# Lecture notes: an antibody against a DUF5625 domain protein from Morganellaceae

## The surface and the antibody

The binder covered a mixed surface on its target, a DUF5625 domain-containing protein from Morganellaceae. One side was a greasy helical patch, the middle a run of strand residues with a nearby loop rich in tyrosine, and the far side the chain's C-terminal tail, which carries both an acidic and a basic residue. The binder was an antibody Fv, a heavy-chain and a light-chain variable domain, numbered sequentially along each chain.

Target sequence: MKVLQAHERFKNWRNIIIFMSCTLLMACSKYIDIYKPIDVSKSGQSVKFDFEISKEGNYQFALLFDTGDDYDEMKRRFKLFGSIYESGVKSPVSLRLVRNGQIFFDEKINAGGYGWGRAFYYGEKFINTAAREIKTLELPPGGYSAVITTLEDVPAFNGIESFVEFTYYDPKI

Starting antibody: VH: EVQLQQSGAELVKPGASVKLSCTASGFTSTYYSIHWVKQRPEKGLEWIGRIYLGSGSTKYDPKFQDKATITADTSSNTAYLQLSSLTSEDTAVYYCAGTYYRVLQYWGQGTTLTVSS VL: DIQMTQSPASLSASVGETVTITCRASGNIFINLAWYQQKQGKSPQLLVYNAFLLNDGVPSRFSGSGSGTQYSLKINSLQPEDFGSYYCQHDYSSGATFGGGTKLEIK

In silico complex, binder last:
């Protein structure tokens, strides 16, 4: 009881810390670019964030994996991430969206498949990533709360820095 | 299996307009894009622009901004390339290419456009 | 806008040789680079995406490499069916997306 209760409080406290450490970003739909670190190698890891959609459109949740900058390591990591036709090592997650206080989307997703290149600054660090889709959704205007939670341990991703990305989905090409 | 079928060859006079078509089959979602690519005789590939079928969103290479208009009919999975104020420099093969991603996975057979007096 | 410079413009080689084609971007494209093969009279076909991932059905004698602004396509042990034109393309930013092409001819 006490050990289990301490573990449950520690797990909840970690989720609260992850939530509290996340920057709450209020952005226009066209310029939403949200990045939250997550350890996809461990089950029970969560990120939570709020956003507002003012213009209906297509929006994407993605997992981003640091590719490293060594070519042989990049090749190894892309085999883990998969290709257009091969899903690679899956990243099981849940995605829950609450829109205006009501569940809008709540599914378990076995994220895998083709990654594309994505680079961004996180703090002062410039990070090259391979991005893979979690879900692309048409989102009507409203206030949203999103929670993404890892569902399984995936040891293949140990030591690979990873992020959840949420963006307006209108790729340049 | 994804396939792209393009409309037949066109012979048109300078100053006219033309509308080329590209009908897609085998895509399992409406979140794919159709791209248009120009290839003049003995020249390389030039990207014209693209349309996303789900949203109707378009993007163009700046040098085609005033030449080309890309539209789509999502009910028939058909994209169109309209070219205006045709000149001899518009004589080319025009390819459509379709993809769920940013790379051009699937290509149509090409449509030859000849602009001649 | 990012410009692609592809070299060489043409290349002669014999069956069995190894060749390398290069593309340089005027700015970082972060491995968002594809390679296409176009055989005479045919539509282009995707060979490589994300700089080094082979499309399905592409023989392993093809390989892509690079990062930042410098990218290469290598063809080991050329076969008769490999002759044709090759194009790189970035999908990172606006502007001209294709390199000028490389025509690979039998020596």
């Amino acid at each position: 009881m006490k050990v289990l209760q301490a573990h449950e409080r520690f797990k909840n406290w970690r989720n609260i810390i992850i939530f509290m450490s996340c920057t709450l970003l209020m952005a226009c739909s066209k310029y939403i670019d949200i990045y939250k670190p997550i350890d996809v190698s461990k089950s029970g890891q969560s990120v939570k964030f709020d956003f507002e959609i003012s213009k209906e459109g297509n929006y994407q949740f993605a997992l981003l994996f640091d590719t490293g900058d060594d070519y042989d390591e990049m090749k190894r990591r892309f085999k883990l991430f998969g290709s257009i036709y091969e899903s690679g090592v899956k990243s099981p997650v849940s995605l829950r969206l609450v829109r205006n206080g009501q569940i809008f989307f709540d599914e378990k997703i076995n994220a895998g498949g083709y990654g594309w290149g994505r680079a961004f600054y996180y703090g002062e660090k410039f990070i090259n990533t391979a991005a893979r889709e979690i879900k692309t959704l048409e989102l009507p205007p409203g206030g949203y709360s999103a929670v993404i939670t890892t569902l399984e341990d995936v040891p293949a991703f140990n030591g690979i820095e990873s992020f959840v990305e949420f963006t307006y989905y209108d790729p340049k090409i | 299996e994804v396939q792209l079928q393009q409309s037949g060859a066109e012979l048109v006079k300078p100053g006219a307009s033309v509308k080329l078509s590209c009908t897609a089959s085998g895509f399992t979602s409406t979140y794919y894009s159709i791209h248009w690519v120009k290839q003049r005789p003995e020249k390389g590939l030039e990207w014209i622009g693209r349309i996303y079928l789900g949203s109707g969103s378009t993007k163009y290479d700046p040098k085609f901004q005033d030449k080309a208009t890309i539209t789509a009919d999502t009910s028939s999975n058909t994209a169109y390339l309209q070219l205006s104020s045709l000149t001899s420099e518009d004589t080319a093969v025009y390819y459509c290419a379709g993809t769920y991603y940013r790379v051009l996975q699937y290509w149509g057979q090409g449509t030859t456009l000849t602009v001649s007096s | 806008d990012i410009q692609m410079t592809q070299s060489p413009a043409s290349l002669s080689a014999s069956v069995g040789e190894t060749v390398t084609i290069t593309c340089r971007a005027s700015g970082n494209i972060f491995i968002n680079l594809a390679w296409y093969q176009q055989k005479q009279g045919k539509s282009p076909q995707l060979l490589v995406y994300n700089a080094f991932l082979l499309n399905d059905g592409v023989p392993s004698r093809f390989s892509g490499s690079g990062s930042g602004t410098q990218y290469s396509l290598k063809i080991n042990s050329l076969q008769p069916e490999d002759f044709g034109s090759y194009y790189c393309q970035h999908d990172y930013s606006s502007g001209a997306t294709f390199g000028g092409g490389t025509k690979l001819e039998i020596k």

At the start, the light-chain reached the helix (Y71, M74, K75, F78) through F52 and the strands (G117, A119, F126) through F30 and N32. The heavy-chain held the tail (D170 to I173), mainly through R50, S57 and R102. Each mutant below was compared with the parent, meaning the best design so far. The structures are computed, and so is every verdict on binding, which rests on how a modelled interface scored and not on any measurement.

## The tail and the neighbouring strands

The first mutant combined heavy-chain R102L with light-chain S93E. R102, in CDR-H3, packed against target W116 and I173; S93, in CDR-L3, only grazed K172 and I173. The R102L/S93E change was predicted to hurt binding. The model settled on no reliable placement, so there were no new contacts to read. Leucine lacks arginine's positive charge, which may have mattered, but the two mutations cannot be separated.

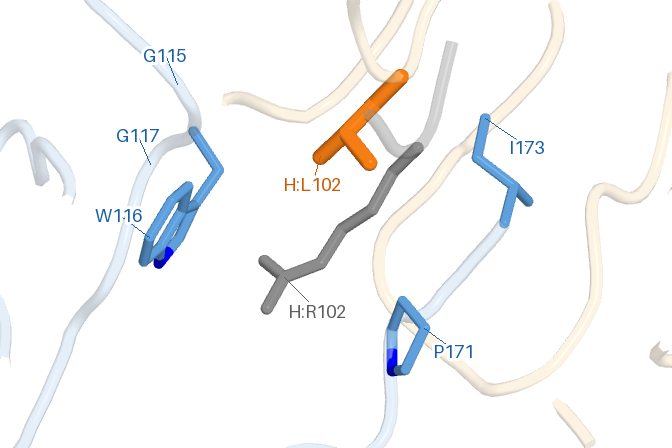
Heavy-chain R102L near target G115, W116, G117, P171 and I173, with the old side chain gray, the new one orange and the target's residues blue. In every panel, a dashed line is a polar contact in that particular model; the text goes by what most predictions agree on, which may be fewer bonds.

The next mutant carried light-chain F30G and G95S. F30, in CDR-L1, packed on target A119 and F126, while G95, in CDR-L3, had no steady partner. Of the two, the parent and the F30G/G95S mutant, the better predicted binder was the mutant, by a wide margin. G30 made only slight contact with A119 and N128, and S95 only brushed K172. Elsewhere, heavy-chain K59 and R102 gained hydrogen bonds to the backbone of D170 and I173, and L104 packed on I173. Removing the bulky ring perhaps let the rest of the interface settle better. Both mutations were carried forward into the new parent.

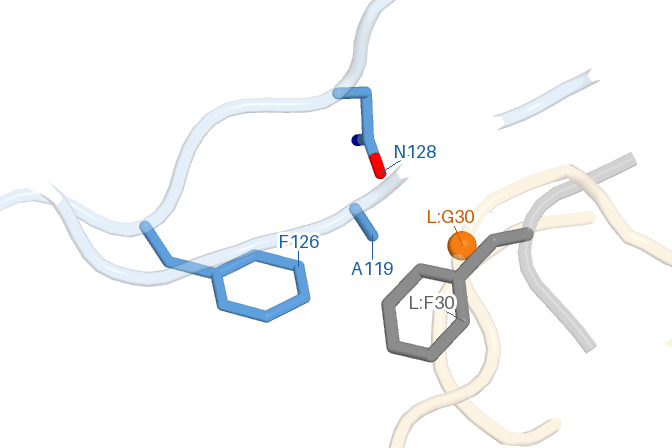
Light-chain F30G beside target A119, F126 and N128.

Heavy-chain R102Q was then paired with light-chain I31F. R102 now packed on W116, P171 and I173 and bonded to the I173 backbone; I31, in CDR-L1, packed on F78 and G117. The R102Q/I31F mutant was predicted to bind the target less avidly than the parent. Q102 packed on K172 and I173 but lost W116, and F31 moved to M74 and N128. Glutamine is polar but uncharged, so the missing charge is again a possible reason. The parent stood.

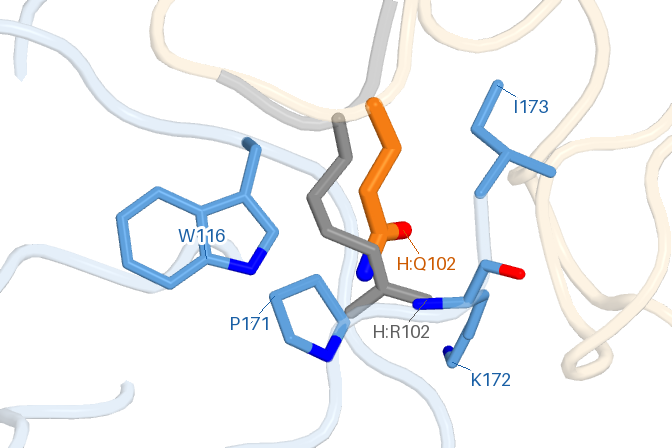
Heavy-chain R102Q with target W116, P171, K172 and I173.

Light-chain G30A and N50D came together next. G30 barely met A119 and N128; N50, in CDR-L2, made hydrogen bonds to Y114 and to the backbone of G115. Relative to the parent, the predicted affinity of this G30A/N50D mutant was lowered. A30 actually packed on R118 and A119, and D50 kept its bond to Y114. But the pose shifted, and heavy-chain R50 lost its salt bridge with D170, a likely cost. The parent was kept.

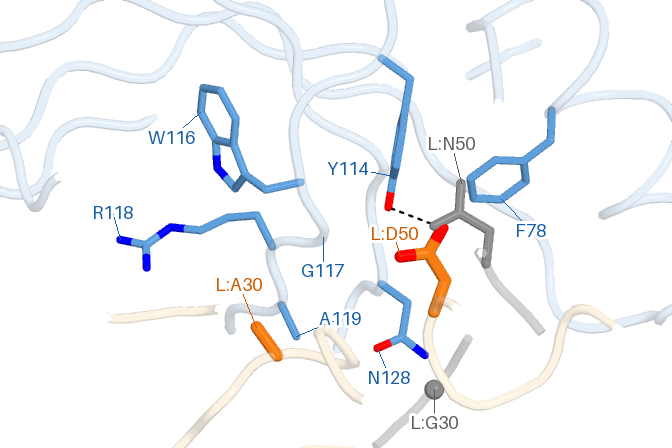
Light-chain N50D and G30A among target F78, Y114, W116, G117, R118, A119 and N128.

Heavy-chain R102Y was tried with light-chain N55L. R102 had the same tail and W116 contacts as before, and N55, in CDR-L2, both packed on Y85 and bonded to it. What the R102Y/N55L mutant did to binding, relative to the parent, was predicted to be a reduction. Y102 still packed on W116 and I173, but no longer on P171 and without the backbone bond; L55 packed on Y85 without a hydrogen bond. Leucine cannot supply that side-chain bond, which may be part of the loss. Neither mutation was kept.

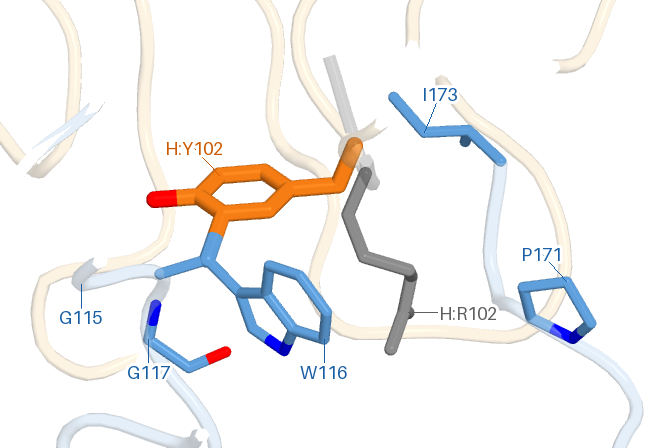
Heavy-chain R102Y near target G115, W116, G117, P171 and I173.

## The acidic residue in the tail

The following mutant joined heavy-chain R50W to light-chain N28D. R50, in CDR-H2, made a salt bridge with D170 and a hydrogen bond to the P171 backbone; N28, in CDR-L1, packed on F126. For R50W/N28D, the model expected binding to fall sharply. No dependable pose emerged, so the new contacts are unknown. Uncharged tryptophan cannot form a salt bridge with D170, a plausible part of the problem. The parent was unchanged.

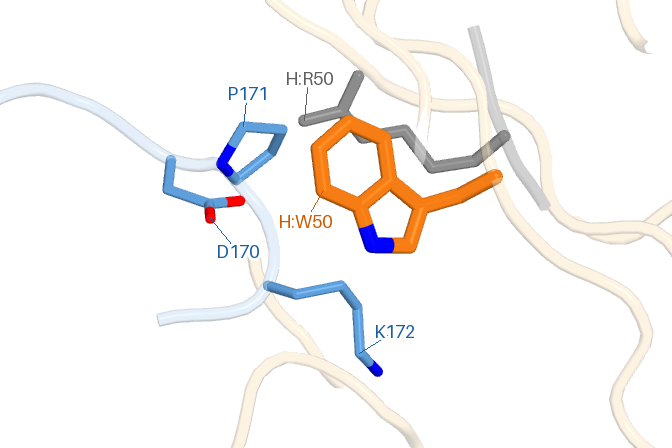
Heavy-chain R50W beside target D170, P171 and K172.

Heavy-chain S57R and light-chain S95K both added positive charge. S57, in CDR-H2, had a hydrogen bond to D170, and S95 just brushed K172. The S57R/S95K change was predicted to hurt binding badly. R57 found no steady partner, and K95 still touched K172 only lightly. R50 lost its salt bridge with D170 and K59 its hydrogen bond to that residue's backbone, which probably weakened the hold on the tail. The parent stood.

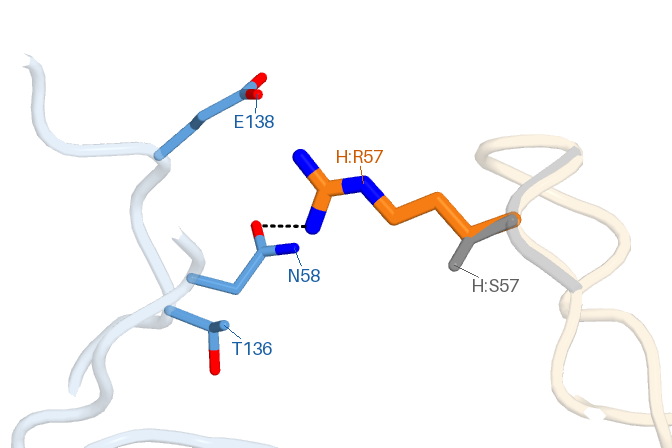
Heavy-chain S57R, with the old binder laid onto the new pose, near target N58, T136 and E138.

Two CDR-H3 mutations followed, heavy-chain R102S and Q105A. R102 held W116, P171 and I173, and Q105 packed on I84. Of the two, the parent and the R102S/Q105A mutant, the better predicted binder was the parent. S102 only grazed W116, K172 and I173, and A105 only grazed Y85. Both replacements are smaller, which fits the thinner contact. Neither was carried forward.

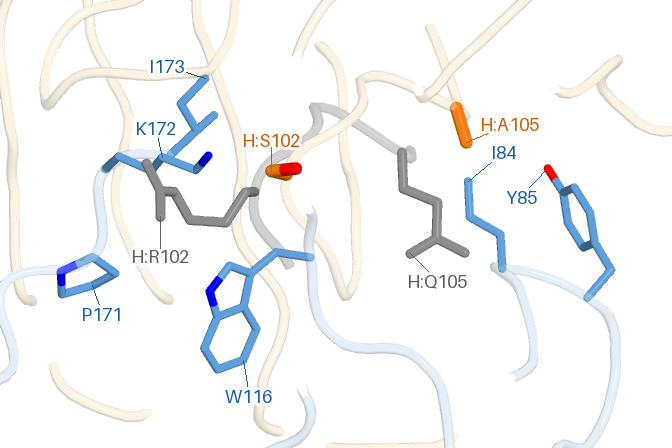
Heavy-chain R102S and Q105A with target I84, Y85, W116, P171, K172 and I173.

## From the strands to the helix

Light-chain N32E was paired with L53Y. N32, in CDR-L1, packed on G117 and bonded to its backbone; L53, in CDR-L2, packed on helical F78. The N32E/L53Y mutant was predicted to bind the target more avidly than the parent. E32 packed on G117 and R118 and bonded to the A119 backbone, while Y53 stayed on F78. Glutamate's negative charge suits the positive R118, a likely benefit, though some heavy-chain tail contacts were lost. Both mutations joined the parent.

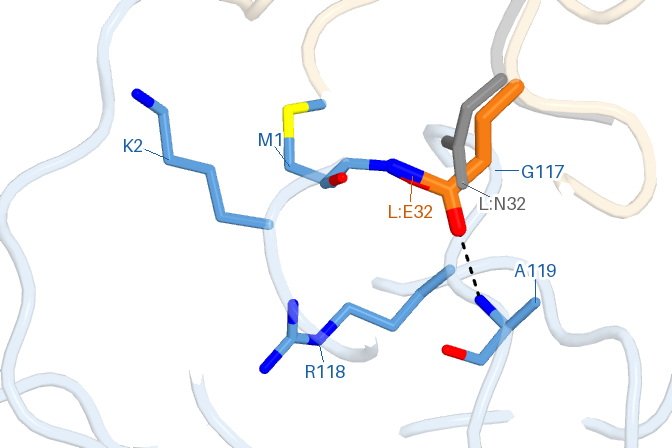
Light-chain N32E near target M1, K2, G117, R118 and A119.

Light-chain Y53W then came with D56E. Y53 packed on F78, and D56, also in CDR-L2, on Y85. Relative to the parent, the predicted affinity of this Y53W/D56E mutant was lowered. W53 spread across Y71, K75 and F78, and E56 kept Y85, yet F52 lost its packing on K75 and F78. Tryptophan's size may have crowded its neighbor. The parent kept Y53 and D56.

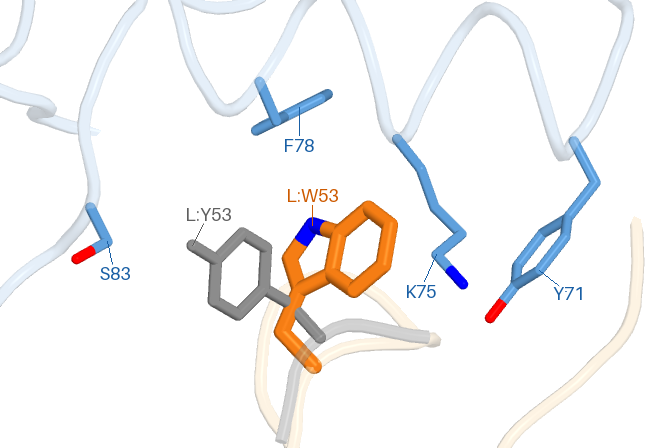
Light-chain Y53W with target Y71, K75, F78 and S83.

Proline was placed on both chains by heavy-chain Y101P and light-chain D56P. Y101, in CDR-H3, packed on Y114 and W116, and D56 on Y85. What the Y101P/D56P mutant did to binding, relative to the parent, was predicted to be essentially nothing. P101 kept both neighbors and its backbone bonded to Y114; P56 still packed on Y85. The preserved packing probably explains the even result. The parent was retained without the prolines.

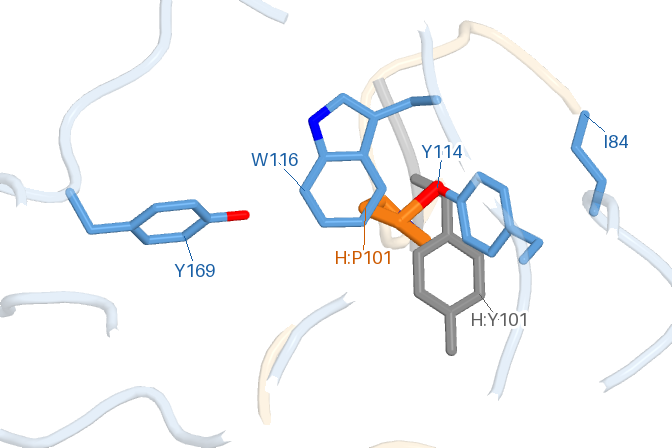
Heavy-chain Y101P near target I84, Y114, W116 and Y169.

## The light-chain loops

Light-chain N50R was combined with D91E. N50 packed on F78 and bonded to the backbones of G115 and G117; D91, in CDR-L3, packed on K172 and bonded to the I173 backbone. For N50R/D91E, the model expected binding to fall by a large margin. It offered no trustworthy pose. Arginine is larger than asparagine and charged, so it may have fitted poorly, but D91E could also have contributed. The parent stood.

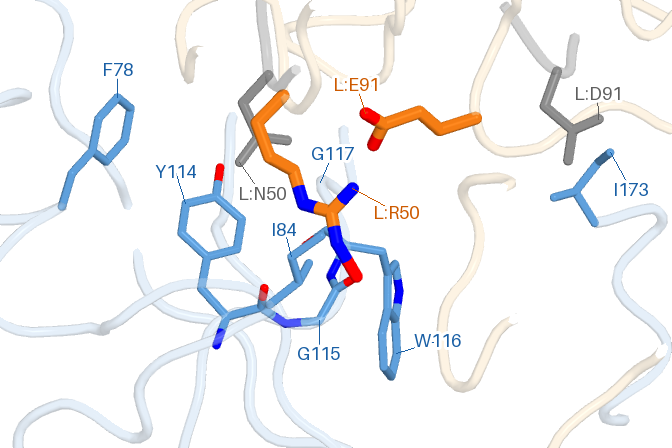
Light-chain N50R and D91E among target F78, I84, Y114, G115, W116, G117 and I173.

Heavy-chain Y106A was joined by light-chain F52G. Y106, in CDR-H3, had little more than a touch on Y85, whereas F52 packed on Y71, M74, K75 and F78. The Y106A/F52G change was predicted to hurt binding. A106 had no steady contact, and G52 only skimmed K75. Glycine has no side chain to cover the helix, the likelier source of the loss. The parent kept F52.

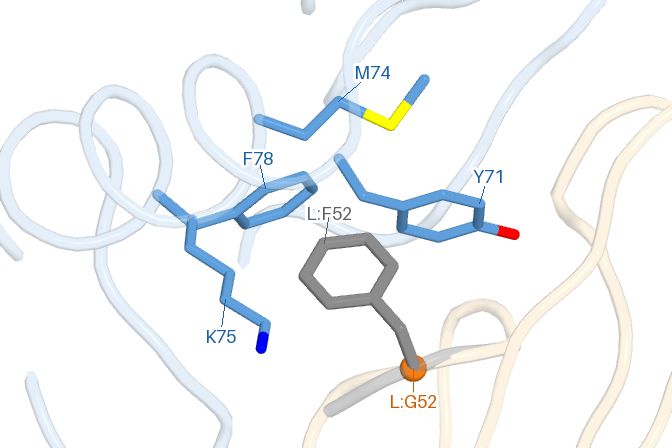
Light-chain F52G over target Y71, M74, K75 and F78.

Two CDR-L3 mutations were next, light-chain Y92V and S94F. Y92 lightly touched K2, and S94 lightly touched K172. Of the two, the parent and the Y92V/S94F mutant, the better predicted binder was the parent. V92 lost its slight contact and F94 gained nothing firm; heavy-chain Y52 picked up P171 while L104 dropped I173. These small changes do not clearly explain the result. Neither mutation was kept.

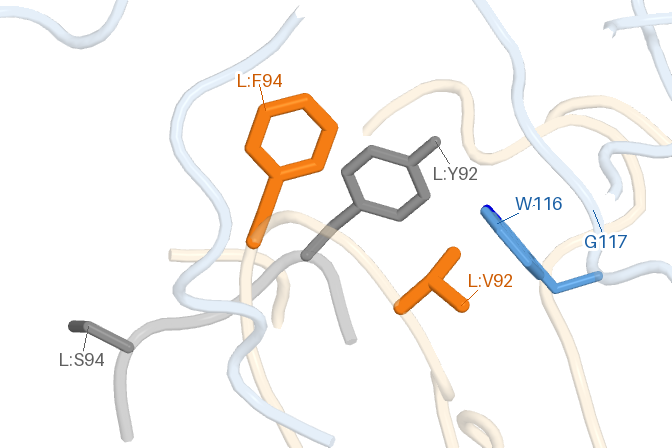
Light-chain Y92V and S94F, with the old binder laid onto the new pose, near target W116 and G117.

Light-chain N28S and G30L altered CDR-L1 together. N28 packed on F126, and G30 brushed A119, F126 and N128. The N28S/G30L mutant was predicted to bind the target far less avidly than the parent. Again there was no reliable pose to inspect. Leucine's bulk in place of glycine is one possible cause. The parent was unchanged.

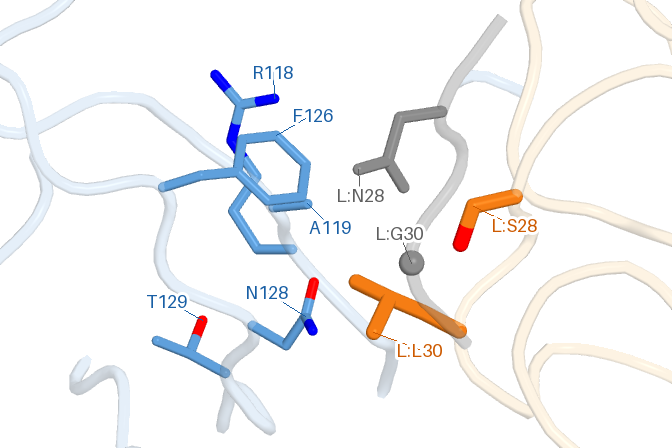
Light-chain G30L and N28S with target R118, A119, F126, N128 and T129.

## The helical patch

Light-chain Y53F came with N55A. Y53 packed on F78; N55 packed on Y85 and bonded to it. Relative to the parent, the predicted affinity of this Y53F/N55A mutant was strongly raised. F53 packed on Y71, M74, K75 and F78, while A55 kept Y85 but lost the hydrogen bond. Heavy-chain Y52 also gained a bond to Y169. Phenylalanine, without tyrosine's polar hydroxyl, probably suits this greasy patch. Both mutations entered the parent.

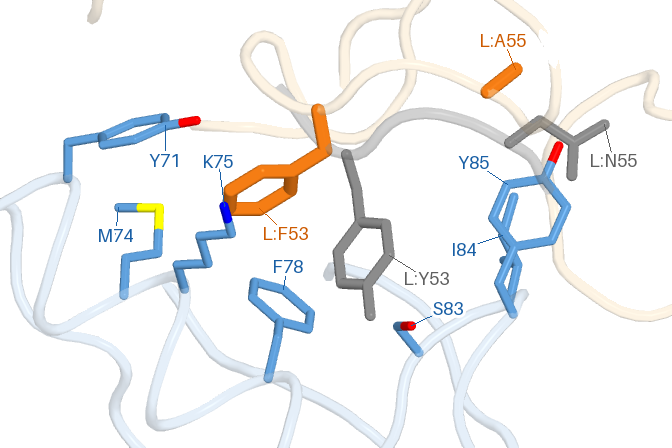
Light-chain Y53F and N55A near target Y71, M74, K75, F78, S83, I84 and Y85.

Heavy-chain Q105I was paired with light-chain F52Y. Q105 barely met I84 and Y85, and F52 packed on Y71 and M74. What the Q105I/F52Y mutant did to binding, relative to the parent, was predicted to be a severe reduction. I105 packed on I84, and Y52 kept both helical partners, but light-chain I31 lost M74 and N128. The hydroxyl added beside greasy M74 may have been unwelcome, though the contacts do not settle it. Neither mutation was adopted.

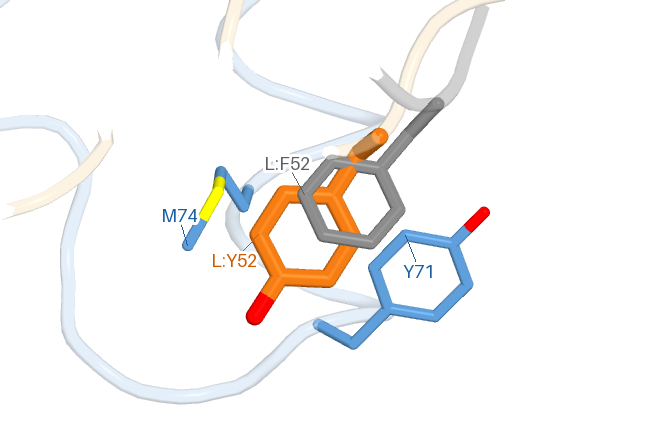
Light-chain F52Y beside target Y71 and M74.

The overall best was therefore the Y53F/N55A mutant. It differed from the starting antibody by light-chain F30G, N32E, L53F, N55A and G95S, and was predicted to bind far better.

Final antibody: VH: EVQLQQSGAELVKPGASVKLSCTASGFTSTYYSIHWVKQRPEKGLEWIGRIYLGSGSTKYDPKFQDKATITADTSSNTAYLQLSSLTSEDTAVYYCAGTYYRVLQYWGQGTTLTVSS VL: DIQMTQSPASLSASVGETVTITCRASGNIGIELAWYQQKQGKSPQLLVYNAFFLADGVPSRFSGSGSGTQYSLKINSLQPEDFGSYYCQHDYSSSATFGGGTKLEIK

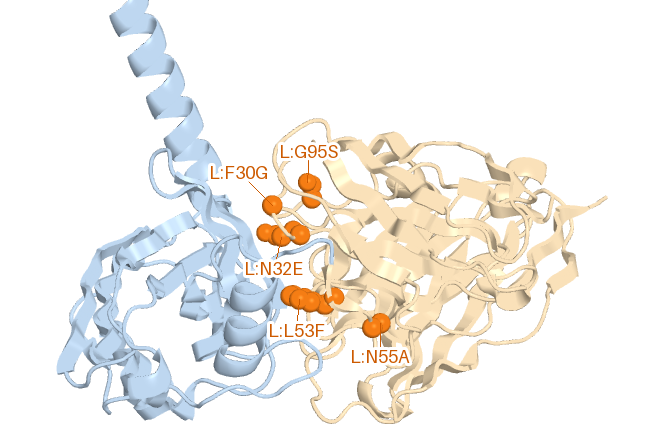
The whole final complex, with the target pale blue, the binder pale orange and the side chains that differ from the start shown as orange spheres.

## What this target wants from a binder

On the tail, the predictions favor positive charge facing D170, supplied in the final model by heavy-chain R50 and K59. They also favor arginine at heavy-chain 102, against W116, P171 and I173: leucine, glutamine, tyrosine and serine all fared worse there, though each arrived with a second mutation. Adding positive charge at heavy-chain 57 and light-chain 95 together is best avoided.

On the strands, they favor a glutamate at light-chain 32, which paired with R118 in the final model, and glycine at light-chain 30, where phenylalanine, alanine and leucine all belonged to the weaker design of their comparison. Asparagine at light-chain 50 looks worth keeping, since both charged replacements sat in losing pairs. So does asparagine at light-chain 28, though its partners in those tests may deserve the blame.

On the helix, they favor phenylalanine at light-chain 52 and 53, against Y71 and M74, with F53 also covering K75 and F78. Glycine or tyrosine at 52, and tryptophan at 53, were in mutants predicted to be weaker. Near Y85, a small alanine at light-chain 55 was tolerated in the best design, while proline at heavy-chain 101 and light-chain 56 together made no predicted difference. Because every mutant changed two residues, these are leads for single-mutation tests, not settled rules.